Substitutions in a minibinder directed at a YdhG-like domain-containing protein

Target, the YdhG-like domain-containing protein (possibly a single domain of it): MQKTDRSPDDYISSLDEERKKDMAMLDTLIMKHAPAETERVMWEGVFWGGSEQSIIGYGEMSYQRSDRQTVNWFLLGLASQKNYITVFVNVVEDKKYLTETYKDRLGKAKTGKSSISFKSPDDINMSVLEELIAHVFRLNAEQD

Starting binder, 63 residues: RVKKYTVEELKQMSVDELADYFRALKASGVDVRKFVSKMVEPLADHYGVSVSMFDMFLQDVLQ

Predicted complex (target, then binder):
């Protein structure tokens, strides 16, 4: 997975009409809470152990591998997957992934440790998702 | 039936073996996400990937 020159707007425009509408709304919601200088970039390629993926990355974070190599990553991610829309959340607060803090309030979503997957925005509590997004950017600003 | 390995036994697998193992567990009726819920962080660390990347791998394998 690496940053590419493909614009996120072109990626969203390439999706089927129903998915395009949902992804455009979610992109707008994320950018509403992002500071003006927040990086918004495509991450694309074959990921570890998996298939080809395309993810809109928002902001920056890094983590250190067990071999002490630093890996760059996005703070938030938004992806259209085969069966789901997925929001990735790479934030820990009080030794918990932020997704774990919100999972019981999000509605009909499948949650991983750092991911929220749903078939449609209608299946989840969009006000709670917005609250989570705002929380991410608040925490990130406090660490700068 | 598919044996439920420990996290230390899973670390001995290649990524392809791990994918095949999780597919087999799912096919046998195991809730794989529940099974690995406490292993995600140590497995991600072992394989040198982020938790989000390991989570994406699980979504892809378990689809």
């Amino acid at each position: 997975m690496q940053k590419t020159d493909r614009s996120p707007d072109d990626y969203i425009s390439s999706l089927d009409e129903e998915r395009k509408k949902d992804m455009a709304m979610l992109d707008t919601l994320i950018m509403k809470h992002a500071p003006a200088e927040t990086e918004r970039v495509m991450w694309e390629g074959v990921f570890w152990g998996g298939s080809e993926q395309s993810i809109i990355g928002y902001g920056e974070m890094s983590y250190q591998r067990s071999d002490r190599q630093t890996v760059n990553w996005f703070l938030l991610g938004l992806a259209s997957q085969k069966n789901y829309i997925t929001v990735f959340v790479n934030v820990v607060e009080d030794k918990k992934y932020l997704t774990e803090t919100y999972k019981d309030r999000l509605g009909k979503a499948k949650t991983g440790k750092s991911s929220i997957s749903f078939k449609s925005p209608d299946d989840i509590n969009m006000s709670v998702l917005e609250e989570l997004i705002a929380h991410v950017f608040r925490l990130n600003a406090e660490q700068d | 039936r598919v044996k439920k390995y420990t996290v230390e036994e899973l670390k001995q697998m290649s990524v392809d073996e791990l994918a095949d193992y999780f597919r087999a567990l799912k096919a046998s009726g195991v809730d794989v996400r529940k099974f690995v819920s406490k292993m995600v962080e140590p497995l991600a660390d072992h394989y040198g990937v982020s938790v989000s990347m390991f989570d994406m791998f699980l979504q892809d394998v378990l689809q």

The site on the target comprised strand residues, including Phe47, Trp73, Phe88 and Ser115, and loops bearing Trp48 and Gly112 to Ser114. The binder's fourth helix lay across it, while binder Val15, Tyr47 and Val49 also touched the target's Trp48. Nothing was assayed, and all structures and effects on binding were computed predictions. Each mutant was made from the best binder so far, termed the template.

1. Due to tyrosine in place of Phe54 and phenylalanine in place of Asp55, the predicted interaction was undermined. Phe54 had rested against target Trp48, while Asp55 had touched target Gly112 and hydrogen-bonded to Ser115. The mutant could not be placed reliably. A phenyl ring cannot form that hydrogen bond, but the effects of the two substitutions were not separated.

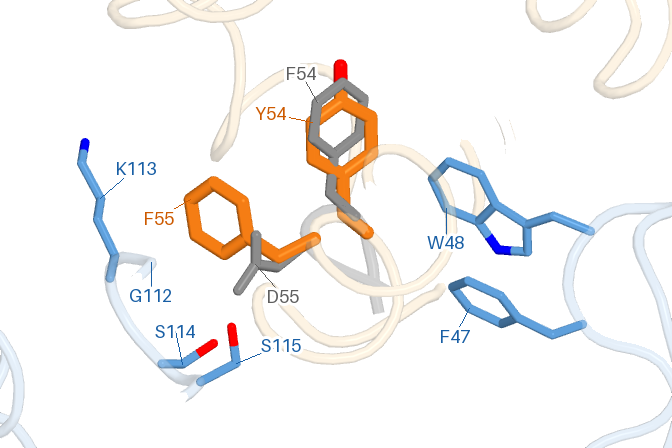
Phenylalanine in place of Asp55 and tyrosine in place of Phe54 near target Trp48 and Ser115, with old side chains gray, new ones orange and target residues blue. Dashes in these pictures mark polar contacts in a single prediction; a bond that most other predictions lack is treated as absent in the text.

2. Binding was evaluated for aspartate in place of Glu41, which was predicted neither to help nor to hurt. In helix 3, glutamate had only grazed target Tyr97 and Lys113. The shorter acid formed a salt bridge with that lysine, but this brought no evident advantage, and Glu41 was retained.

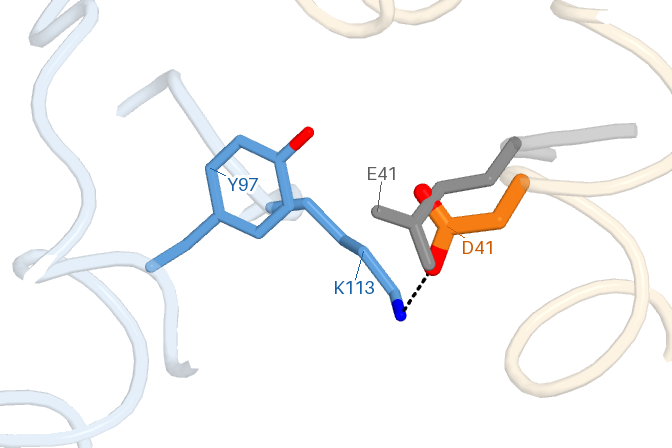
Aspartate in place of Glu41, with target Tyr97 and Lys113.

3. With lysine in place of Ser50 and isoleucine in place of Met53, the binder was predicted to hold the target about as firmly. The loop serine had contacted target Tyr63, and the helix 4 methionine target Phe47, Trp48 and Trp73. The mutant's binding geometry was uncertain, so contacts could not explain this tolerance. Neither substitution was kept.

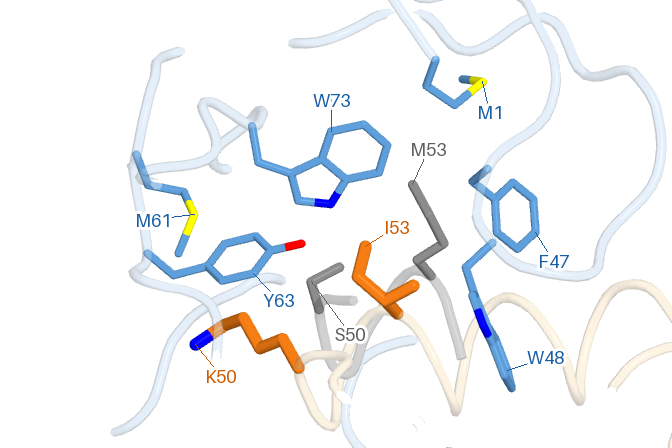
Isoleucine in place of Met53 and lysine in place of Ser50, with target Phe47, Trp48, Tyr63 and Trp73.

4. In silico, the affinity of the mutant with arginine in place of Gln59 and alanine in place of Asp60 declined relative to the template. Gln59 had hydrogen-bonded to target Ser115 and Ser117, and Asp60 to target Ser51. No dependable arrangement emerged for the mutant, and disruption of either polar contact site on helix 4 could have contributed.

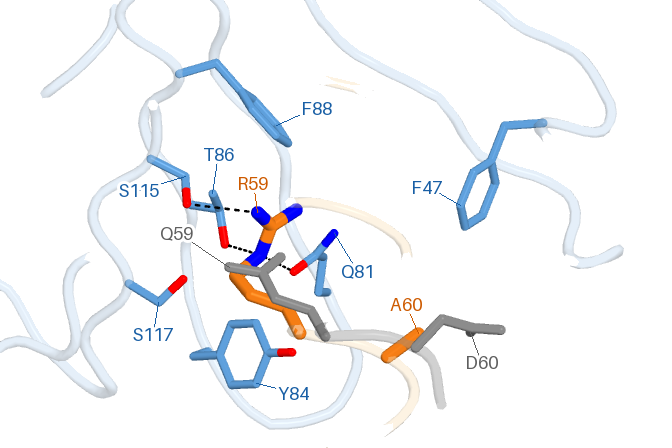
Arginine in place of Gln59 and alanine in place of Asp60, with target Phe47, Ser115 and Ser117.

5. As for isoleucine in place of Val49, predicted binding was essentially unaffected. Both side chains lay against target Trp48 from the loop preceding helix 4, so the extra carbon apparently added little. Valine was retained.

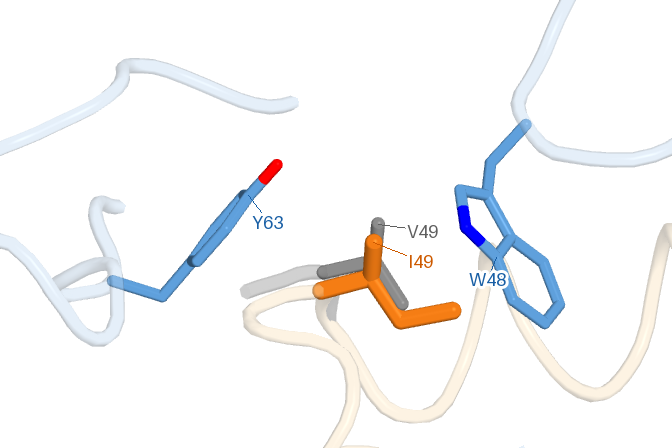
Isoleucine in place of Val49, with target Trp48 and Tyr63.

6. Leucine in place of both Val15 and Met53 left the predicted strength of the interaction about the same. Leu15, in helix 2, kept target Trp48 but lost Gly49, while Leu53 kept target Phe47 and Trp73 but lost Trp48. That tryptophan also parted from binder Tyr47, Val49 and Phe54 and met binder Ala19 and Asp60, perhaps in compensation. The template was unchanged.

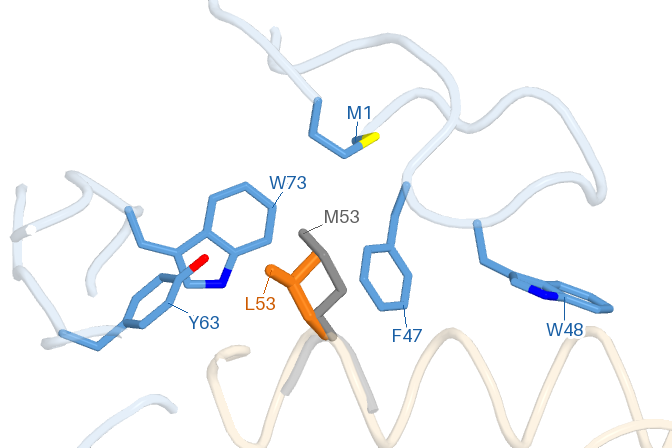
Leucine in place of Met53, with target Phe47, Trp48 and Trp73.

7. Binding was evaluated for phenylalanine in place of Ser37, which was predicted to help. The helix 3 serine had scarcely reached target Lys113, whereas the ring lay against both Glu100 and Lys113, and binder Glu41 gained a salt bridge to the lysine. The ring probably covered the aliphatic portions of these charged side chains. This mutant became the template.

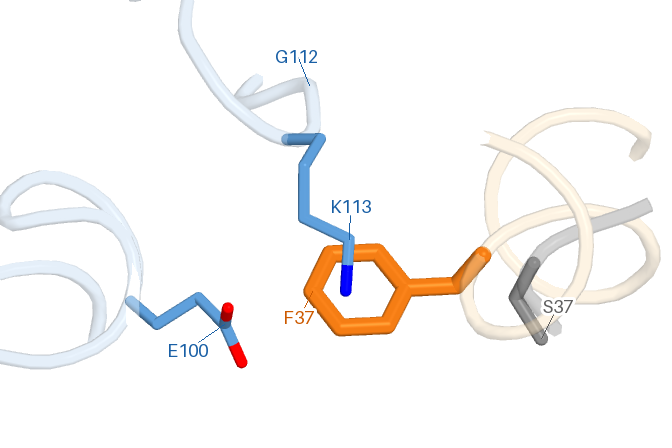
Phenylalanine in place of Ser37, with target Glu100 and Lys113.

8. With glycine in place of Phe37 and tyrosine in place of Asp55, the binder was predicted to hold the target far less firmly. In the template, Asp55 hydrogen-bonded to the target backbone from Lys113 to Ser115 and to both serine side chains there. The mutant had no well-defined placement. Glycine removed the ring covering target Glu100 and Lys113, and tyrosine probably fitted poorly where a compact carboxylate had been; either could have mattered.

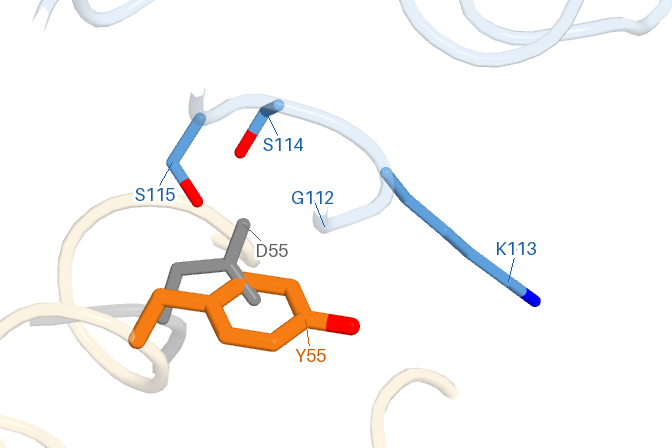
Tyrosine in place of Asp55, with target Gly112 to Ser115.

9. In silico, the affinity of the mutant with arginine in place of Tyr47 and leucine in place of Val51 fell far below the template's. Tyr47 had contacted target Trp48, and Val51 target Tyr97 and Lys113. Without a reliable structure, a new charge beside the tryptophan and crowding at the start of helix 4 both remained conjectures.

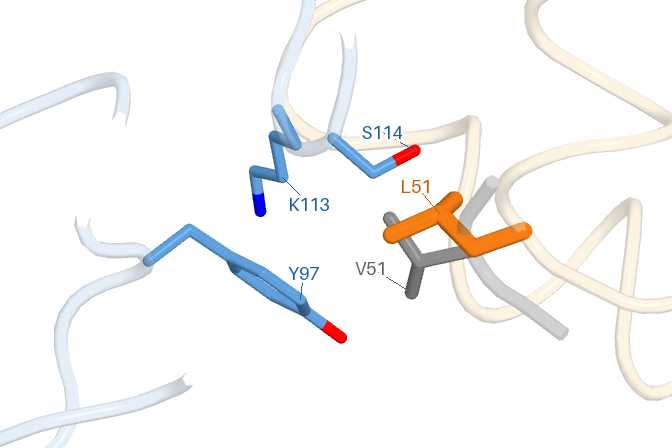
Leucine in place of Val51, with target Tyr97, Lys113 and Ser114.

10. In the case of tyrosine in place of Glu41, predicted binding suffered. Glu41 had lain against target Tyr97 and formed a salt bridge with Lys113. The new contacts were uncertain, but the earlier tolerance of aspartate suggested that an acid suited this position better than a bulky neutral ring.

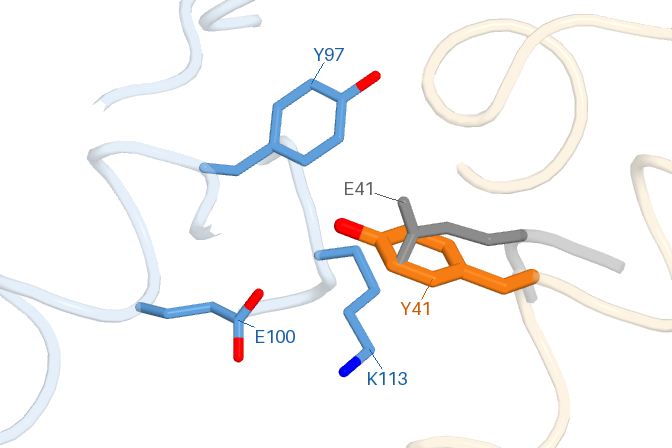
Tyrosine in place of Glu41, with target Tyr97, Glu100 and Lys113.

11. Due to leucine in place of Tyr47, the computed interaction was weakened. Leucine still touched target Trp48 from helix 3, and binder Gln63 gained a hydrogen bond to target Asn83. The contacts did not explain the decline, although an aromatic ring may have been the better partner for the indole.

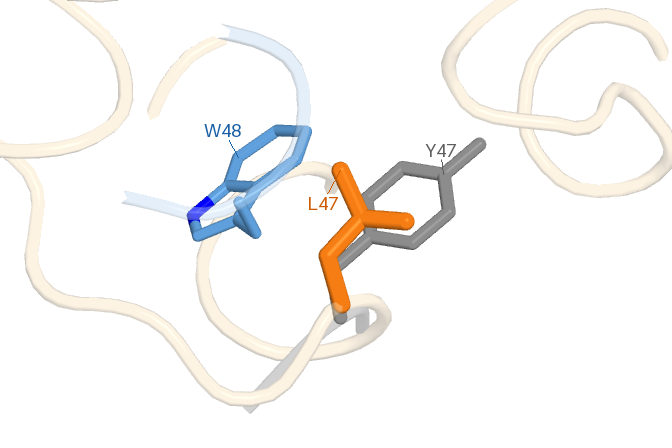
Leucine in place of Tyr47, with target Trp48.

12. Binding was evaluated for leucine in place of Tyr47 with arginine in place of Phe57, which together were predicted to hurt. Phe57 had contacted target Trp48 and Gly49; arginine met Phe47, Trp48 and Gly50 of the target, and Leu47 stayed against Trp48. Among other shifts, binder Arg33 approached the like-charged target Lys110. Since Leu47 alone had been unfavorable, arginine could be said only to have provided no rescue.

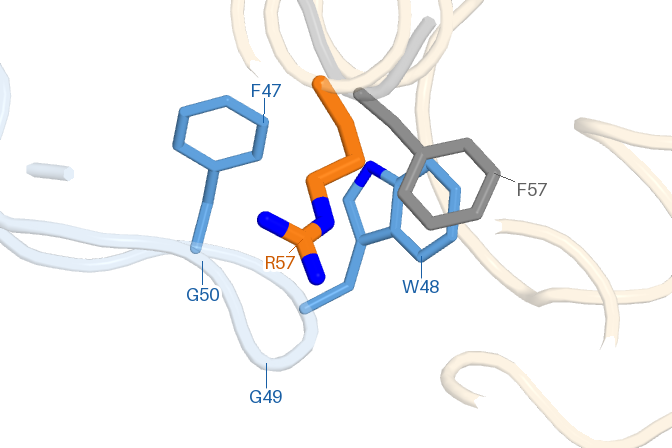
Arginine in place of Phe57, with target Phe47 to Gly50.

13. With tryptophan in place of Arg33 and asparagine in place of Asp60, the binder was predicted to hold the target far more firmly. Arg33 had only brushed target Thr111, whereas tryptophan lay against target Lys110 and Gly112, plausibly adding buried surface and removing charge repulsion. Asn60 stayed against target Phe47 but lacked aspartate's hydrogen bonds to Ser51, and binder Asp55 lost one to target Ser114. Neither substitution was tested alone, and both were carried forward.

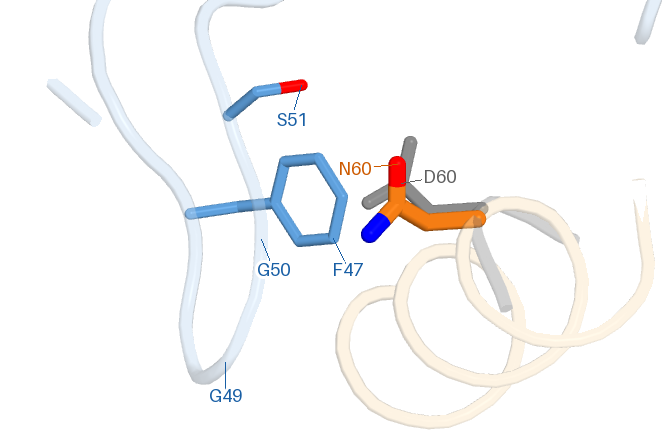
Asparagine in place of Asp60, with target Phe47, Gly50 and Ser51.

14. In silico, the affinity of the mutant with proline in place of Ser50 improved over the template. Proline preserved the contact with target Tyr63 and exchanged a hydrogen bond to Trp73 for packing against it. Binder Met53 gained contact with target Phe47, and binder Gln59 a hydrogen bond to target Thr86. The proline ring may have suited its aromatic neighbors while stiffening the entry to helix 4. This mutant became the template.

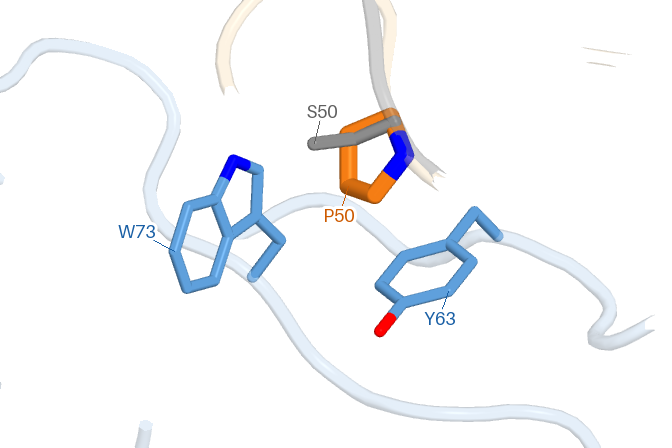
Proline in place of Ser50, with target Tyr63 and Trp73.

15. As for aspartate in place of Lys38 and phenylalanine in place of Tyr47, predicted binding was essentially unaffected. Lys38 had made no persistent target contact, and aspartate only skimmed target Lys113. The phenylalanine still rested on target Trp48, suggesting that the tyrosine hydroxyl was dispensable. Neither substitution was adopted.

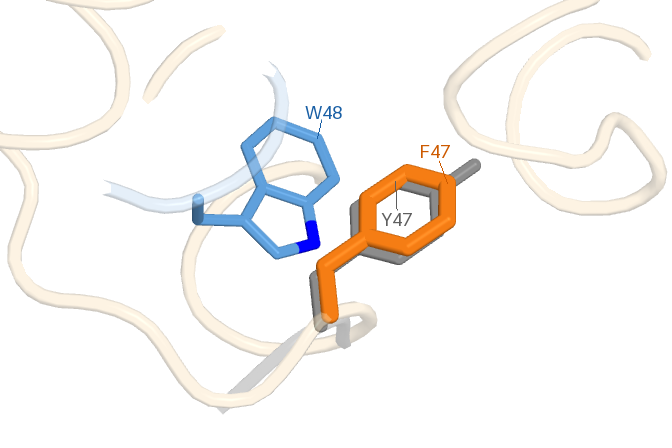
Phenylalanine in place of Tyr47, with target Trp48.

16. Due to alanine in place of Phe54, the predicted interaction was severely undermined. The ring had lain against target Trp48, which the methyl group hardly reached, and binder Gln59 lost its hydrogen bond to target Thr86. Packing between the two aromatic rings was therefore probably a major support of the interface.

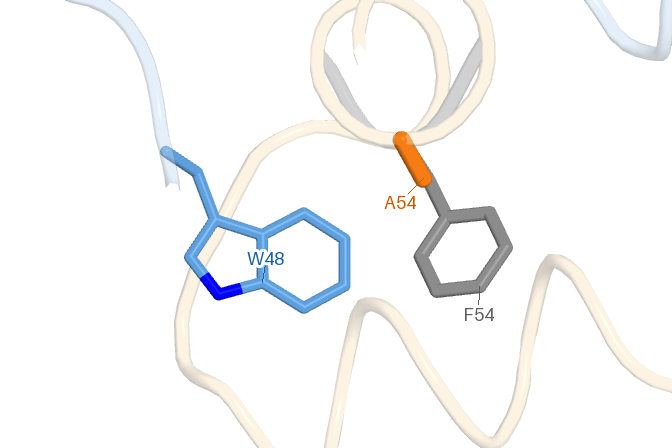
Alanine in place of Phe54, with target Trp48.

17. Binding was evaluated for alanine in place of Val15 with phenylalanine in place of Tyr47, which together were predicted to hurt. Both positions still touched target Trp48, but the bond from binder Gln59 to target Thr86 was lost. Phenylalanine had been tolerated in mutant 15, so thinner packing by alanine was a plausible cause, though it was not isolated.

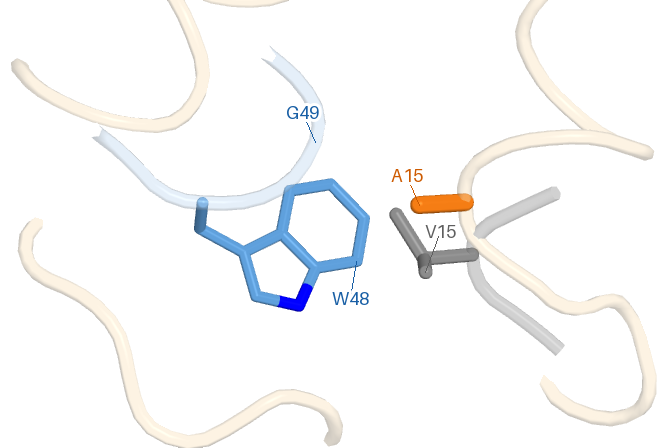
Alanine in place of Val15, with target Trp48 and Gly49.

18. With serine in place of Phe37 and isoleucine in place of Val49, the binder was predicted to hold the target less firmly. Serine kept the backbone hydrogen bond to target Lys113 but lost the packing against it and Glu100. Isoleucine still touched target Trp48 and had been neutral in mutant 5, so removal of the ring was the likelier cause.

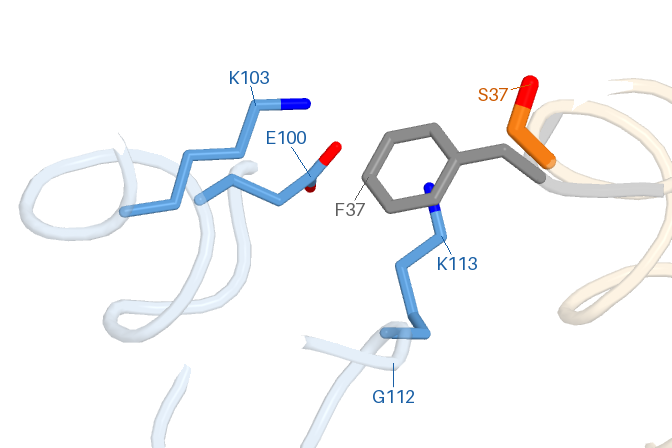
Serine in place of Phe37, with target Glu100 and Lys113.

The best design was mutant 14, which carried Trp33, Phe37, Pro50 and Asn60. Its interface was modelled with confidence, and its predicted binding was far better than that of the starting binder.

Final binder: RVKKYTVEELKQMSVDELADYFRALKASGVDVWKFVFKMVEPLADHYGVPVSMFDMFLQNVLQ

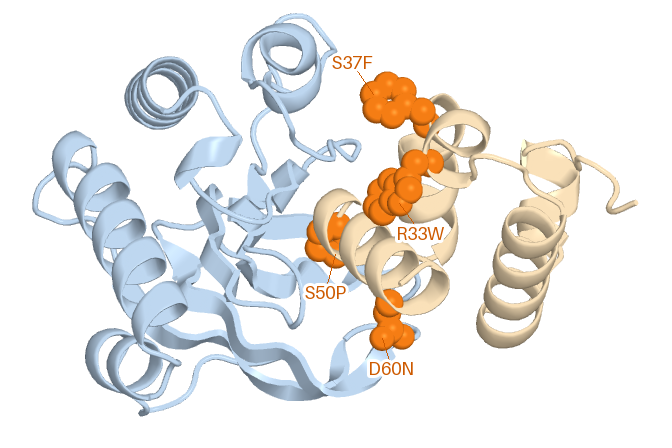
The final complex, with the target pale blue, the binder pale orange and side chains differing from the start as orange spheres.

Overall, the predictions favored a hydrophobic enclosure for target Trp48, formed on the binder by a large ring at position 54, an aromatic residue at 47, valine or isoleucine at 49 and probably more bulk than alanine at 15, together with Met53 and Phe57. Beside target Tyr63 and Trp73, they favored proline at binder position 50. Around target Gly112 and Lys113, they favored phenylalanine at 37, an acid at 41 and tryptophan at 33, the last tested only together with asparagine at 60. Binder Ser52, Asp55 and Gln59 supplied hydrogen bonds and Met56 covered hydrophobic strand residues, although none was varied alone. The predictions disfavored shrinking the rings at binder positions 37 and 54, leucine at 47, tyrosine at 41, and the double mutants that placed an aromatic residue at 55 or arginine at 47, 57 or 59.